# Nanobody substitutions at the surface of a DUF2170 protein

The target was a DUF2170 domain-containing protein from Rhodanobacteraceae, possibly one domain of a longer chain. The binding site combined a largely nonpolar patch of helix and strand with an adjacent loop. The binder was a 118-residue nanobody (VHH). Every structure and binding outcome described here was computed, not measured.

Target sequence: MTNRKAPSAGAARQKAFRERMSGLGMTIPRIYMTEDEQAMVREFLRHARGEHTEQLLAGMDFASVHEKWSAPRLCEALAAHAGTHGELREVRLEGLPPAIGLSLARYGKLPARLTVGDEEIFATTVLCTKGAVKSAARFNEACLRLGPTLPLSNVGLVGDDYILFGQLSAHAPLANIVEELDVLGRNAVRAHEELAALIR

Starting nanobody: EVQLVESGGGLVQPGGSLTLSCAASGSSSRPFYMAWYRQAPGKKRELVAGIFLLGSTSYADSVKGRFTISRDNAKNSVYLQMNSLRAEDTAVYYCAVDYIDEPGKLHWGQGTLVTVSS

Modelled complex:
């Protein structure tokens, strides 16, 4: 127990806290961060440690870090990403209800579409139409066998279109959404290779 | 070495038709994506139409309804049927191919001239 010259109640609590932290092997890392990053980390640590939950809810925009995407918000974010990175092109809002259209530049400008539901983001690209396949039965079986081998993607049939699709939480960070689009593109190339013998 | 041999260009009157052809050879991989681009004098090269290995297509807005892209996978060939040609379609047309084993790396043909003039 630290002995002190009549310190205030606040000073005594802080000293006791520092002694507990040192006893647990905790240190203060030296990391350069922006002010926004520092604010987020401080609030996260306060929440994780159970400190002043009322203050956390009142003073922290924690919801914006985990906030559900809307199609317009996600479209703006992806368009901004495309302005500084080359893998996404032609990012635009389209349709009613709105969805996000774009092309995957690294994969032959492959068209892709994102829809934002209540809990999920659904990323799709069209592989072919039913009219393009030799035998629906053989093609459907090949798709079912292929699906489990595709990381983070699967094959489906919507109307007359065979699609490749992936799903993410509607709360996923932008970086995860961008990565999913690249995964979708890589899986599309593989799906084309695996299924080519089964089209007319 | 990848080779793209284009043919079918020429002089045609407005409203006329042409078919462009391109055969890809020299790779053990398959063309994933085949496309036609065009470049008019003083303008940048632009995508006209593209087609994927499983047959899905895309078109520039300016050619929709007039041009049709198709491919023959056994011959590694792509075709562009151009109908209702207009003076603004005058350009050098280039075949482009993106192979399965090197996605994102386009190979280009030497181009074939299409002139639409009365």
């Amino acid at each position: 127990m630290t002995n002190r010259k009549a310190p205030s109640a606040g000073a005594a609590r802080q000293k006791a806290f520092r002694e507990r932290m040192s006893g647990l092997g905790m240190t203060i890392p030296r990391i350069y961060m922006t002010e926004d990053e520092q604010a987020m980390v401080r609030e996260f640590l306060r929440h994780a440690r159970g400190e002043h939950t009322e203050q956390l809810l009142a003073g922290m925009d924690f919801a914006s870090v985990h906030e559900k995407w809307s199609a317009p918000r996600l479209c703006e974010a992806l368009a901004a990403h495309a302005g500084t990175h080359g893998e996404l092109r032609e990012v635009r809002l389209e349709g009613l209800p709105p969805a996000i259209g774009l092309s995957l530049a690294r994969y032959g400008k492959l068209p892709a579409r994102l829809t934002v539901g209540d809990e999920e983001i659904f990323a799709t690209t069209v592989l072919c139409t039913k009219g393009a396949v030799k035998s629906a039965a053989r093609f459907n079986e090949a798709c079912l066998r292929l699906g489990p081998t595709l990381p983070l993607s699967n094959v489906g049939l919507v109307g007359d279109d065979y699609i490749l699709f992936g799903q993410l939480s509607a709360h996923a960070p932008l970086a995860n959404i961008v990565e999913e689009l690249d995964v979708l593109g890589r899986n599309a190339v593989r799906a084309h290779e695996e299924l080519a013998a089964l089209i007319r | 070495e990848v080779q793209l041999v284009e043919s079918g260009g020429g002089l045609v009157q407005p409203g006329g038709s042409l078919t462009l052809s391109c055969a890809a050879s020299g790779s053990s991989s398959r063309p994933f994506y085949m496309a036609w681009y065009r470049q008019a004098p003083g303008k940048k090269r632009e995508l006209v139409a593209g087609i994927f290995l499983l047959g899905s297509t895309s078109y520039a807005d300016s050619v929709k309804g007039r041009f049709t892209i198709s491919r023959d996978n056994a011959k590694n060939s792509v075709y562009l049927q151009m109908n209702s040609l207009r003076a603004e379609d005058t350009a050098v047309y280039y075949c482009a191919v993106d192979y399965i084993d090197e996605p994102g790396k386009l190979h280009w043909g030497q181009g074939t001239l299409v002139t639409v003039s009365s």

Numbering is sequential along each chain and follows no antibody scheme. Initially, the binder's CDR1 loop placed Phe32 against target Tyr107, Val189 and His192. In CDR2, Phe52 met target Gly108, Leu110, Pro111 and His192, while Leu53 and Leu54 lay around target His192 and Ala196. CDR3 contributed Ile100, Pro103 and Gly104. Each step modified the current lead, the best design up to that point.

## 1. Arg30→Lys/Ile100→Leu

Arg30→Lys/Ile100→Leu was predicted to impair binding and was not kept. Lys30 lost the arginine's faint contact with target Glu193 and Ala196, while Leu100 kept target Val189 but exchanged Glu193 for Tyr107. Binder Tyr33, Pro103 and Gly104 also lost contacts with the target loop, including a backbone hydrogen bond to Arg106. Although conservative, the pair may have shifted how the binder sat.

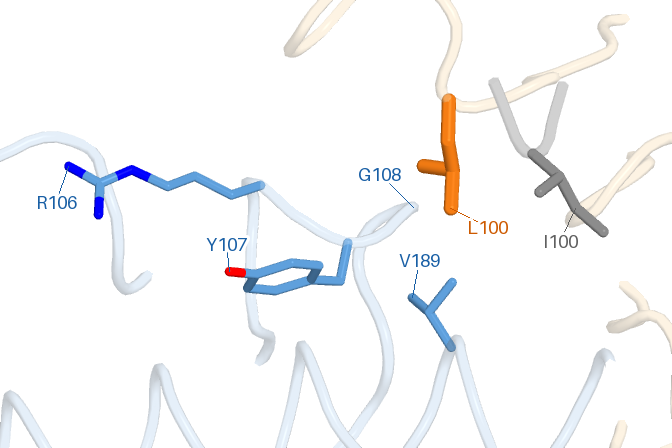
Ile100→Leu near target Tyr107 and Val189, with the old binder laid onto the new pose (old side chain gray, new one orange, target residues blue). These views use one predicted model apiece and draw its polar contacts as dashes; a bond that most other predictions lack is treated as absent in the text.

## 2. Ser58→Ile

Ser58→Ile was predicted to improve binding and entered the current lead. The CDR2 serine had made no stable contact, whereas isoleucine rested against target Pro111. A branched hydrocarbon suits the nonpolar proline ring, so the gain probably came from extending the hydrophobic interface.

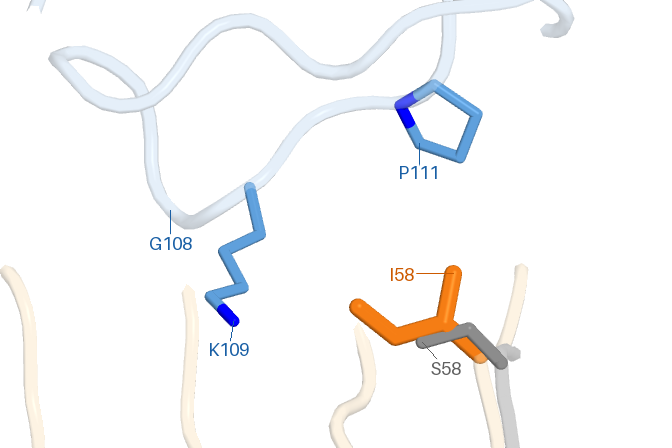
Ser58→Ile beside target Gly108, Lys109 and Pro111.

## 3. Phe52→Tyr

Phe52→Tyr left predicted binding about the same, so the current lead retained phenylalanine. Tyrosine preserved the packing against target Leu110 and Pro111, also met Gly108, and hydrogen-bonded to the backbone of Gly108, Lys109 and Leu110. These bonds may only have repaid the cost of removing water from the hydroxyl.

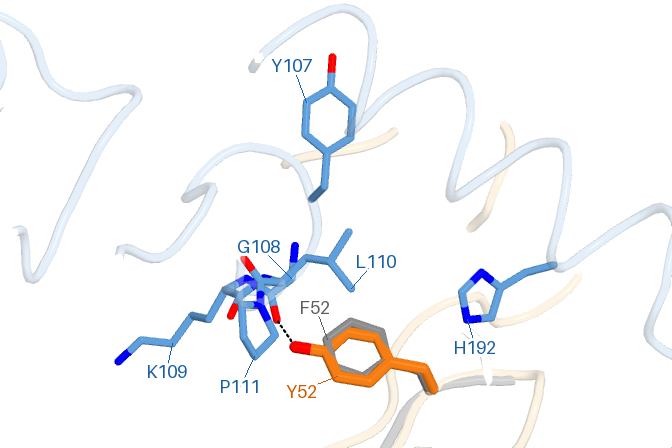
Phe52→Tyr alongside target Tyr107 through Pro111 and His192.

## 4. Ser56→Tyr/Leu106→Glu

The pair Ser56→Tyr/Leu106→Glu was predicted to improve binding, and both substitutions were carried forward. In CDR2, Ser56 had grazed target Val126 and Leu127, whereas Tyr56 lay against Val126. In CDR3, Glu106 replaced a leucine with no persistent contact and formed a salt bridge with target Lys109. Binder framework residue Tyr37 gained a hydrogen bond to that lysine, and binder Phe32 reached target Gly108. This step alone could not separate the added packing from the charge pairing.

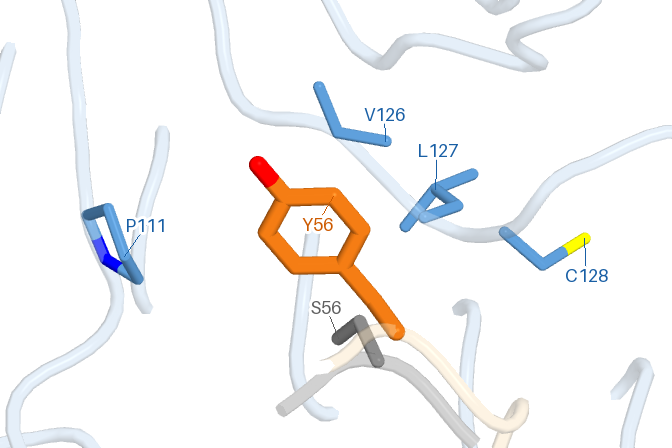
Ser56→Tyr near target Pro111, Val126, Leu127 and Cys128.

## 5. Phe32→Asn/Leu53→Arg

Phe32→Asn/Leu53→Arg was predicted to impair binding severely. In the current lead, Phe32 spanned target Tyr107, Gly108, Val189 and His192, and Leu53 covered target His192 and Ala196. The variant could not be placed reliably and was dropped. Polar side chains plausibly suited these packing positions poorly, although neither substitution was isolated.

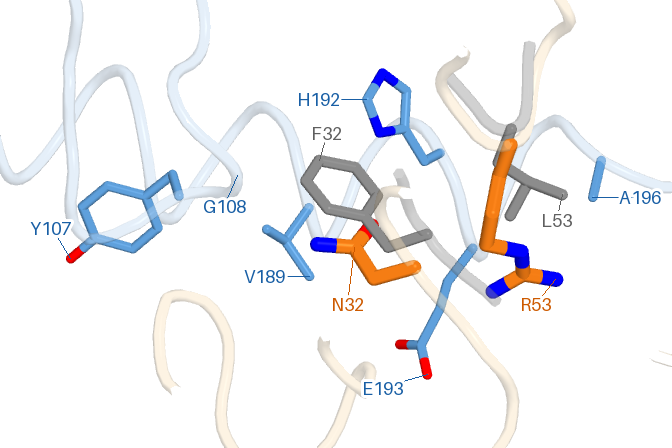
Phe32→Asn/Leu53→Arg with target Tyr107, Val189, His192 and Ala196.

## 6. Phe52→Glu

On its own, Phe52→Glu was predicted to impair binding greatly, and it was discarded. The phenyl ring had lain against target Gly108, Leu110 and Pro111, but with glutamate no dependable complex emerged. The likely causes were the lost ring and the cost of burying a charge against backbone and nonpolar side chains.

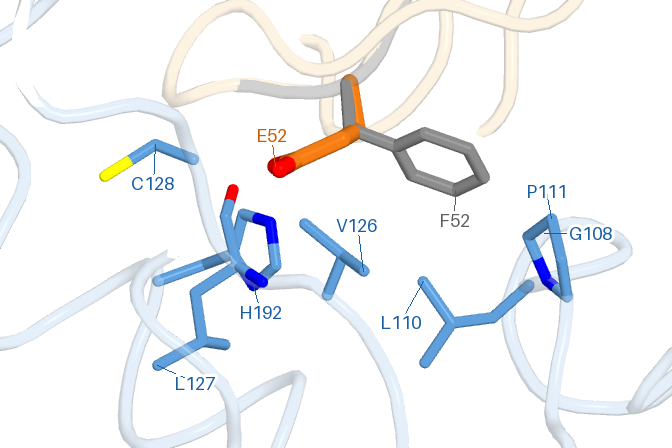
Phe52→Glu laid onto the earlier design's pose, near target Gly108, Leu110 and Pro111.

## 7. Phe32→Gln/Phe52→Leu

Phe32→Gln/Phe52→Leu brought a large predicted loss of binding and was rejected. Both rings had bordered target Gly108, with Phe32 extending to the target helix and Phe52 to target Leu110 and Pro111. The variant's position was too uncertain to assign contacts. Leucine is hydrophobic, but neither replacement offers a broad aromatic face, which may explain the loss.

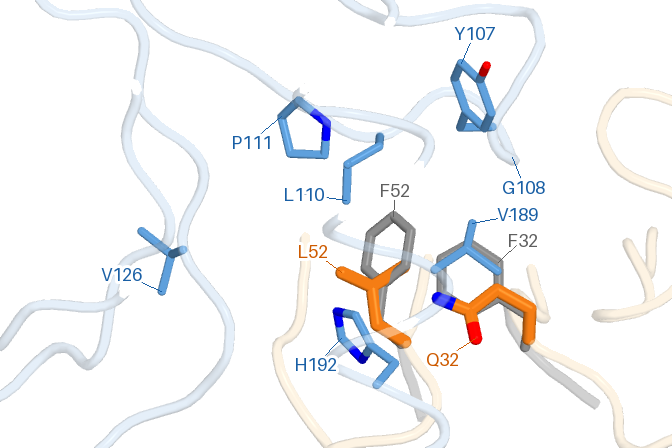
Phe32→Gln/Phe52→Leu among target Tyr107, Leu110, Pro111, Val189 and His192.

## 8. Leu53→Thr/Leu54→Phe

Together, Leu53→Thr/Leu54→Phe were predicted to impair binding sharply, so both leucines stayed. Leu53 had touched target His192 and Ala196, while Leu54 occupied a mostly hydrophobic patch formed by target Leu127, His192, Leu195, Ala196 and Ile199. No credible arrangement was found for the variant. Threonine may have supplied too little nonpolar surface, or phenylalanine too much bulk.

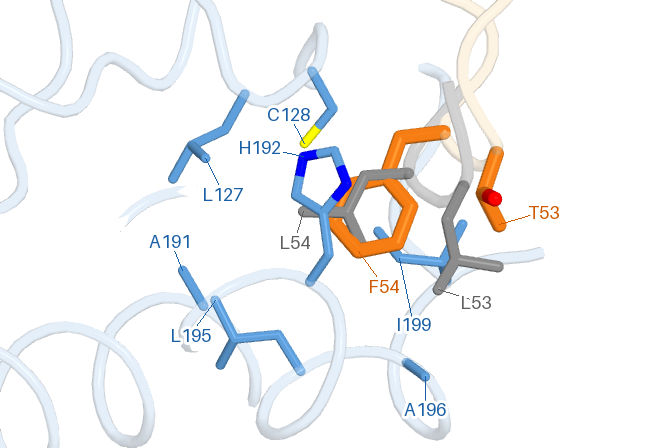
Leu53→Thr/Leu54→Phe near target Leu127, His192, Leu195, Ala196 and Ile199.

## 9. Phe32→Gln/Gly104→Gln

Phe32→Gln/Gly104→Gln was predicted to impair binding heavily and was set aside. In the current lead, Gly104 only brushed target Ala105, Arg106 and Gly108, whereas Phe32 bridged the target's loop and helix. The variant had no well-defined binding position. Loss of the ring was a plausible cause, but replacing the flexible glycine could also have strained CDR3.

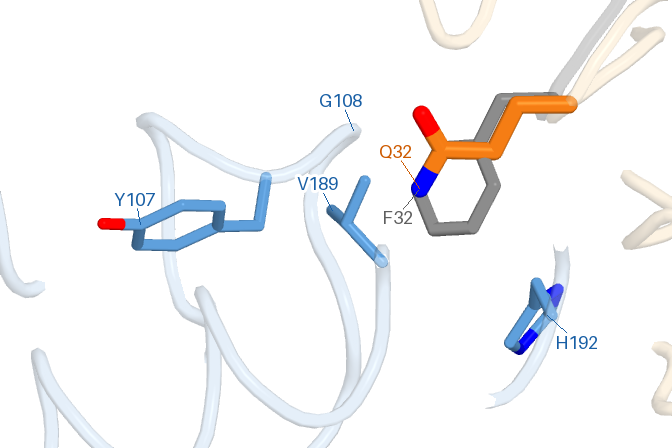
Phe32→Gln with target Tyr107, Gly108, Val189 and His192.

## 10. Phe32→Tyr/Gly104→Tyr

With Phe32→Tyr/Gly104→Tyr, predicted binding fell steeply, and the current lead stood. Tyr32 still met target Val189 and His192 but traded packing against Tyr107 and Gly108 for a hydrogen bond to the Tyr107 backbone. Tyr104 made only glancing contact with target Arg106. These modest contact changes did not readily explain so large a loss.

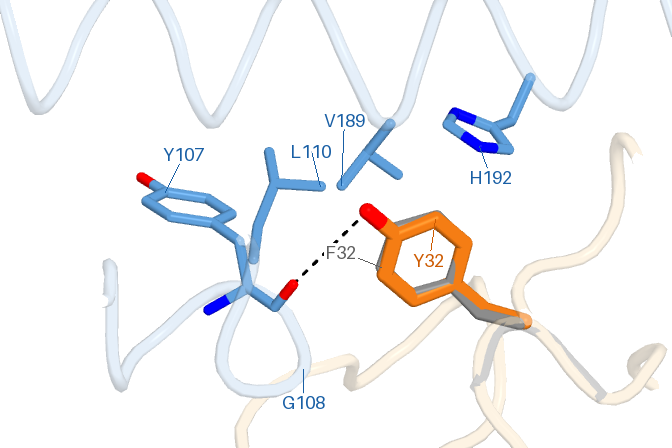
Phe32→Tyr beside target Tyr107, Gly108, Val189 and His192.

## 11. Arg30→His/Leu53→Trp

Arg30→His/Leu53→Trp was predicted to impair binding severely and was not retained. His30 lost the arginine's marginal contacts, while Trp53 kept target His192 and Ala196 and added Glu193. Binder Asp98 gained a hydrogen bond to the backbone of target Gly108, but binder Phe32 and Pro103 lost their packing against target Gly108 and Val189, respectively. The bulky indole may have displaced the binder, although His30 could also have contributed.

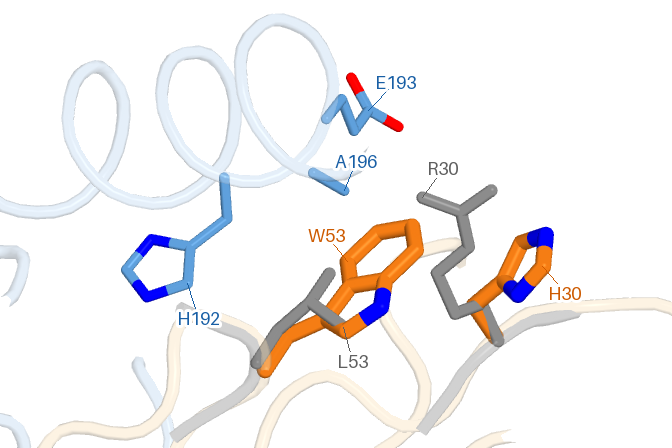
Arg30→His/Leu53→Trp near target His192, Glu193 and Ala196.

## 12. Phe52→Gly

The single substitution Phe52→Gly was predicted to impair binding greatly and was dropped. Glycine kept none of the ring's contacts with target Gly108, Leu110 and Pro111, and binder Phe32 also parted from target Gly108. A new hydrogen bond from binder Asp98 to that residue's backbone did not compensate. Because no charge was introduced, the result suggested that the ring's packing mattered in itself.

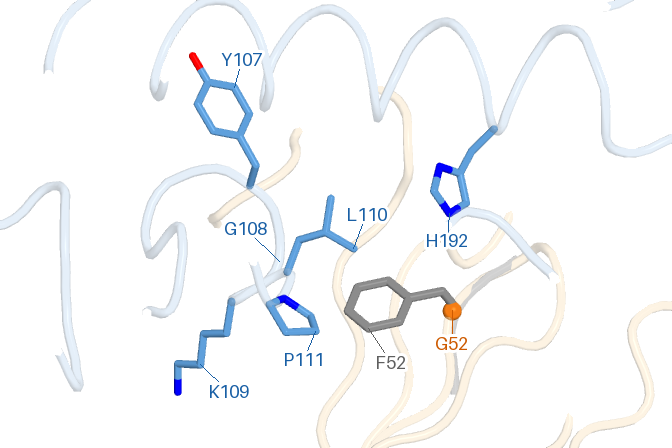
Phe52→Gly opposite target Gly108, Leu110 and Pro111.

## 13. Phe32→Gln/Pro103→Val

For Phe32→Gln/Pro103→Val, the prediction was much weaker binding, and neither substitution was kept. Binder Phe32 and Pro103 had both leaned on target Tyr107 and Val189, and without them no trustworthy complex was obtained. Every variant lacking Phe32 had fared far worse, which suggested a need for that ring, although each also carried a second substitution.

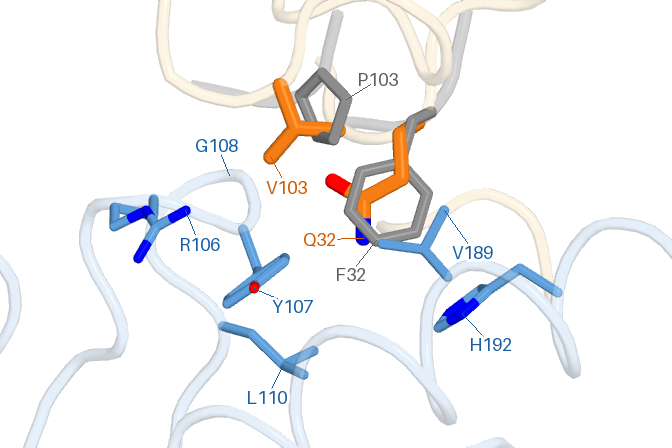
Phe32→Gln/Pro103→Val around target Tyr107, Gly108, Val189 and His192.

## 14. Tyr33→Leu/Phe52→Tyr

Tyr33→Leu/Phe52→Tyr was predicted to improve binding, and the variant became the current lead. Leu33 maintained the CDR1 contact with target Gly108. Tyr52 kept the packing against target Leu110 and Pro111 and hydrogen-bonded to the backbone of Gly108, Lys109 and Leu110. Binder Phe32 exchanged target Tyr107 for Leu110. Since Phe52→Tyr alone had been neutral in step 3, the smaller Leu33 may have helped, directly or by letting nearby rings settle. However, the current lead had also changed in between.

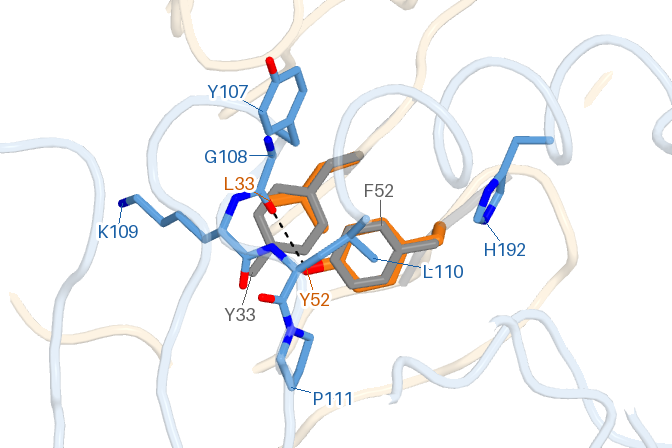
Tyr33→Leu/Phe52→Tyr alongside target Tyr107 through Pro111 and His192.

## 15. Arg30→Tyr/Tyr52→His

Arg30→Tyr/Tyr52→His was predicted to impair binding sharply and was discarded. In the current lead, Arg30 hydrogen-bonded to the backbone of target Glu193, and Tyr52 to that of target Gly108 through Leu110. The variant's placement was unreliable. Histidine may have been too short to bond as tyrosine did, and losing the arginine may have added to the cost.

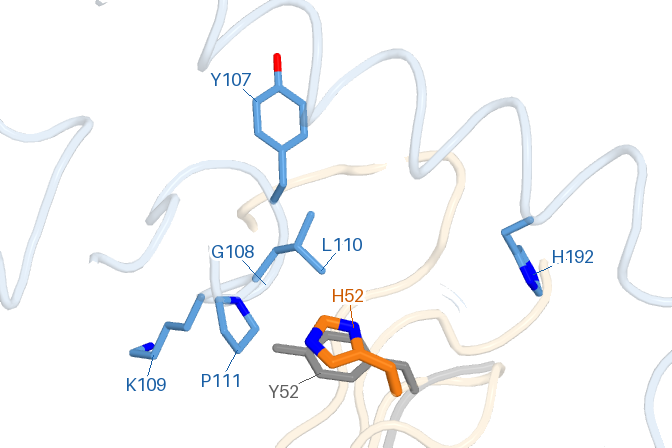
Tyr52→His near target Gly108, Lys109, Leu110 and Pro111.

## 16. Tyr52→Met/Leu54→Gln

Combining Tyr52→Met/Leu54→Gln was predicted to impair binding heavily, leaving the current lead in place. Methionine lacked the ring and hydroxyl that had engaged target Gly108 through Pro111. Glutamine put a polar amide where leucine had met target Leu127, Leu195 and Ile199, among others. Either change could account for the absence of a convincing complex.

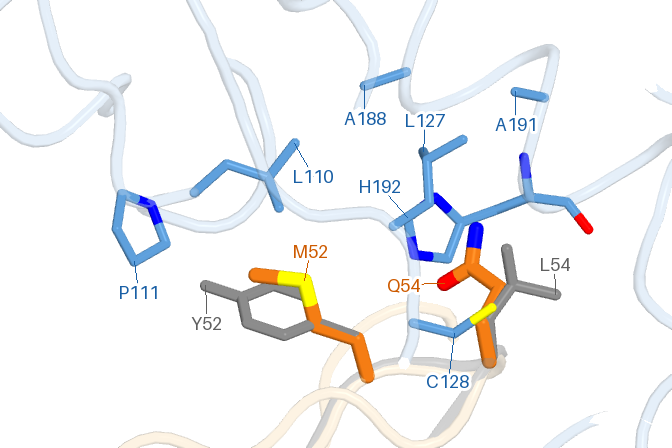
Tyr52→Met/Leu54→Gln laid onto the earlier design's pose, near target Leu110, Pro111, Leu127 and His192.

## 17. Tyr56→Ser

The reversion Tyr56→Ser made little difference to predicted binding, and Tyr56 remained. Packing against target Val126 gave way to light contact with Val126 and Leu127. The ring thus appeared dispensable, which pointed to binder Glu106 as the likelier source of the gain in step 4.

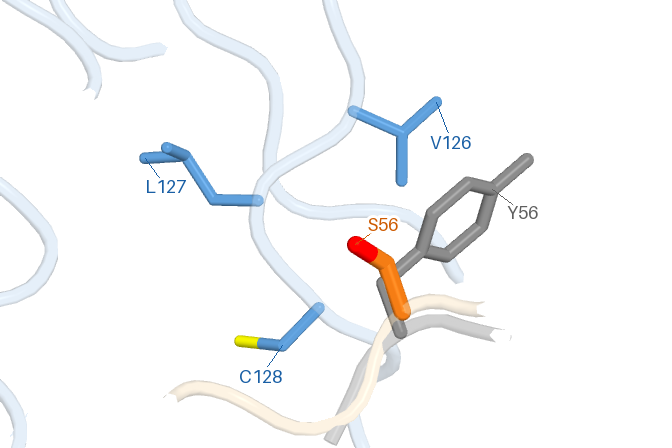
Tyr56→Ser beside target Val126, Leu127 and Cys128.

## 18. Gly104→Asp

Gly104→Asp was predicted to leave binding essentially unchanged and was not adopted. Glycine had skimmed target Ala105, Arg106 and Gly108, whereas aspartate rested against Arg106 without forming a salt bridge. Binder Pro103 gained a backbone hydrogen bond with target Gly108. The costs of desolvating the carboxylate or constraining the loop may have offset these contacts.

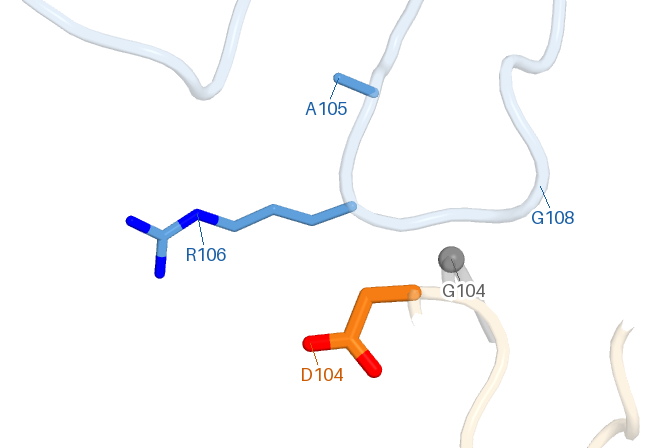
Gly104→Asp next to target Ala105, Arg106 and Gly108.

## Final design

The best design arose in step 14 and carried Tyr33→Leu/Phe52→Tyr/Ser56→Tyr/Ser58→Ile/Leu106→Glu. It was predicted to bind far better than the starting nanobody, and its interface was modelled with confidence.

Final nanobody: EVQLVESGGGLVQPGGSLTLSCAASGSSSRPFLMAWYRQAPGKKRELVAGIYLLGYTIYADSVKGRFTISRDNAKNSVYLQMNSLRAEDTAVYYCAVDYIDEPGKEHWGQGTLVTVSS

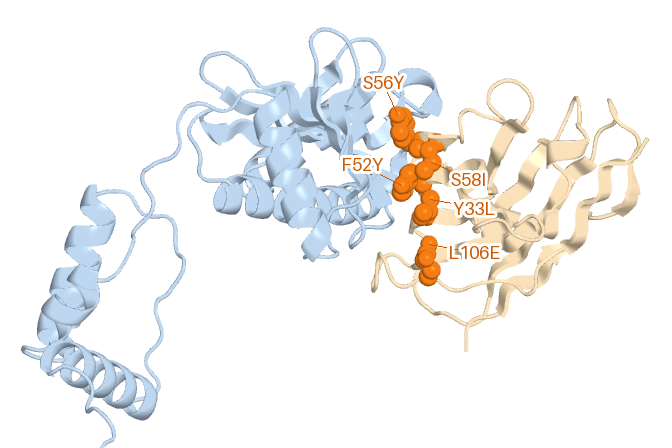
The whole final complex, with the target pale blue, the binder pale orange and side chains that differ from the start as orange spheres.

## What this target wants from a binder

The predictions favored a closely fitted aromatic and aliphatic core. Binder position 52 had the clearest preference: phenylalanine or tyrosine against target Leu110 and Pro111, with tyrosine also bonding to the backbone and performing best alongside binder Leu33. Evidence from paired substitutions supported Phe32 between the target's loop and helix, Leu53 on target His192 and Ala196, and Leu54 in the patch around target Leu127, Leu195 and Ile199.

Around this core, the predictions favored a nonpolar Ile58 against target Pro111 and, probably, an acidic Glu106 joining binder Tyr37 at target Lys109. The best design also retained Ile100 and Pro103 against target Val189, and Arg30 at the backbone of target Glu193. Binder position 56 accepted serine or tyrosine, and position 104 glycine or aspartate.

The predictions disfavored removing the side chain at binder position 52 or making it acidic. They also went against pairs that put polar residues at positions 32, 53 or 54, or enlarged those side chains. Extra hydrogen bonds or contacts did not reliably improve predicted binding, and they did not rescue any variant that lost core packing without replacing it.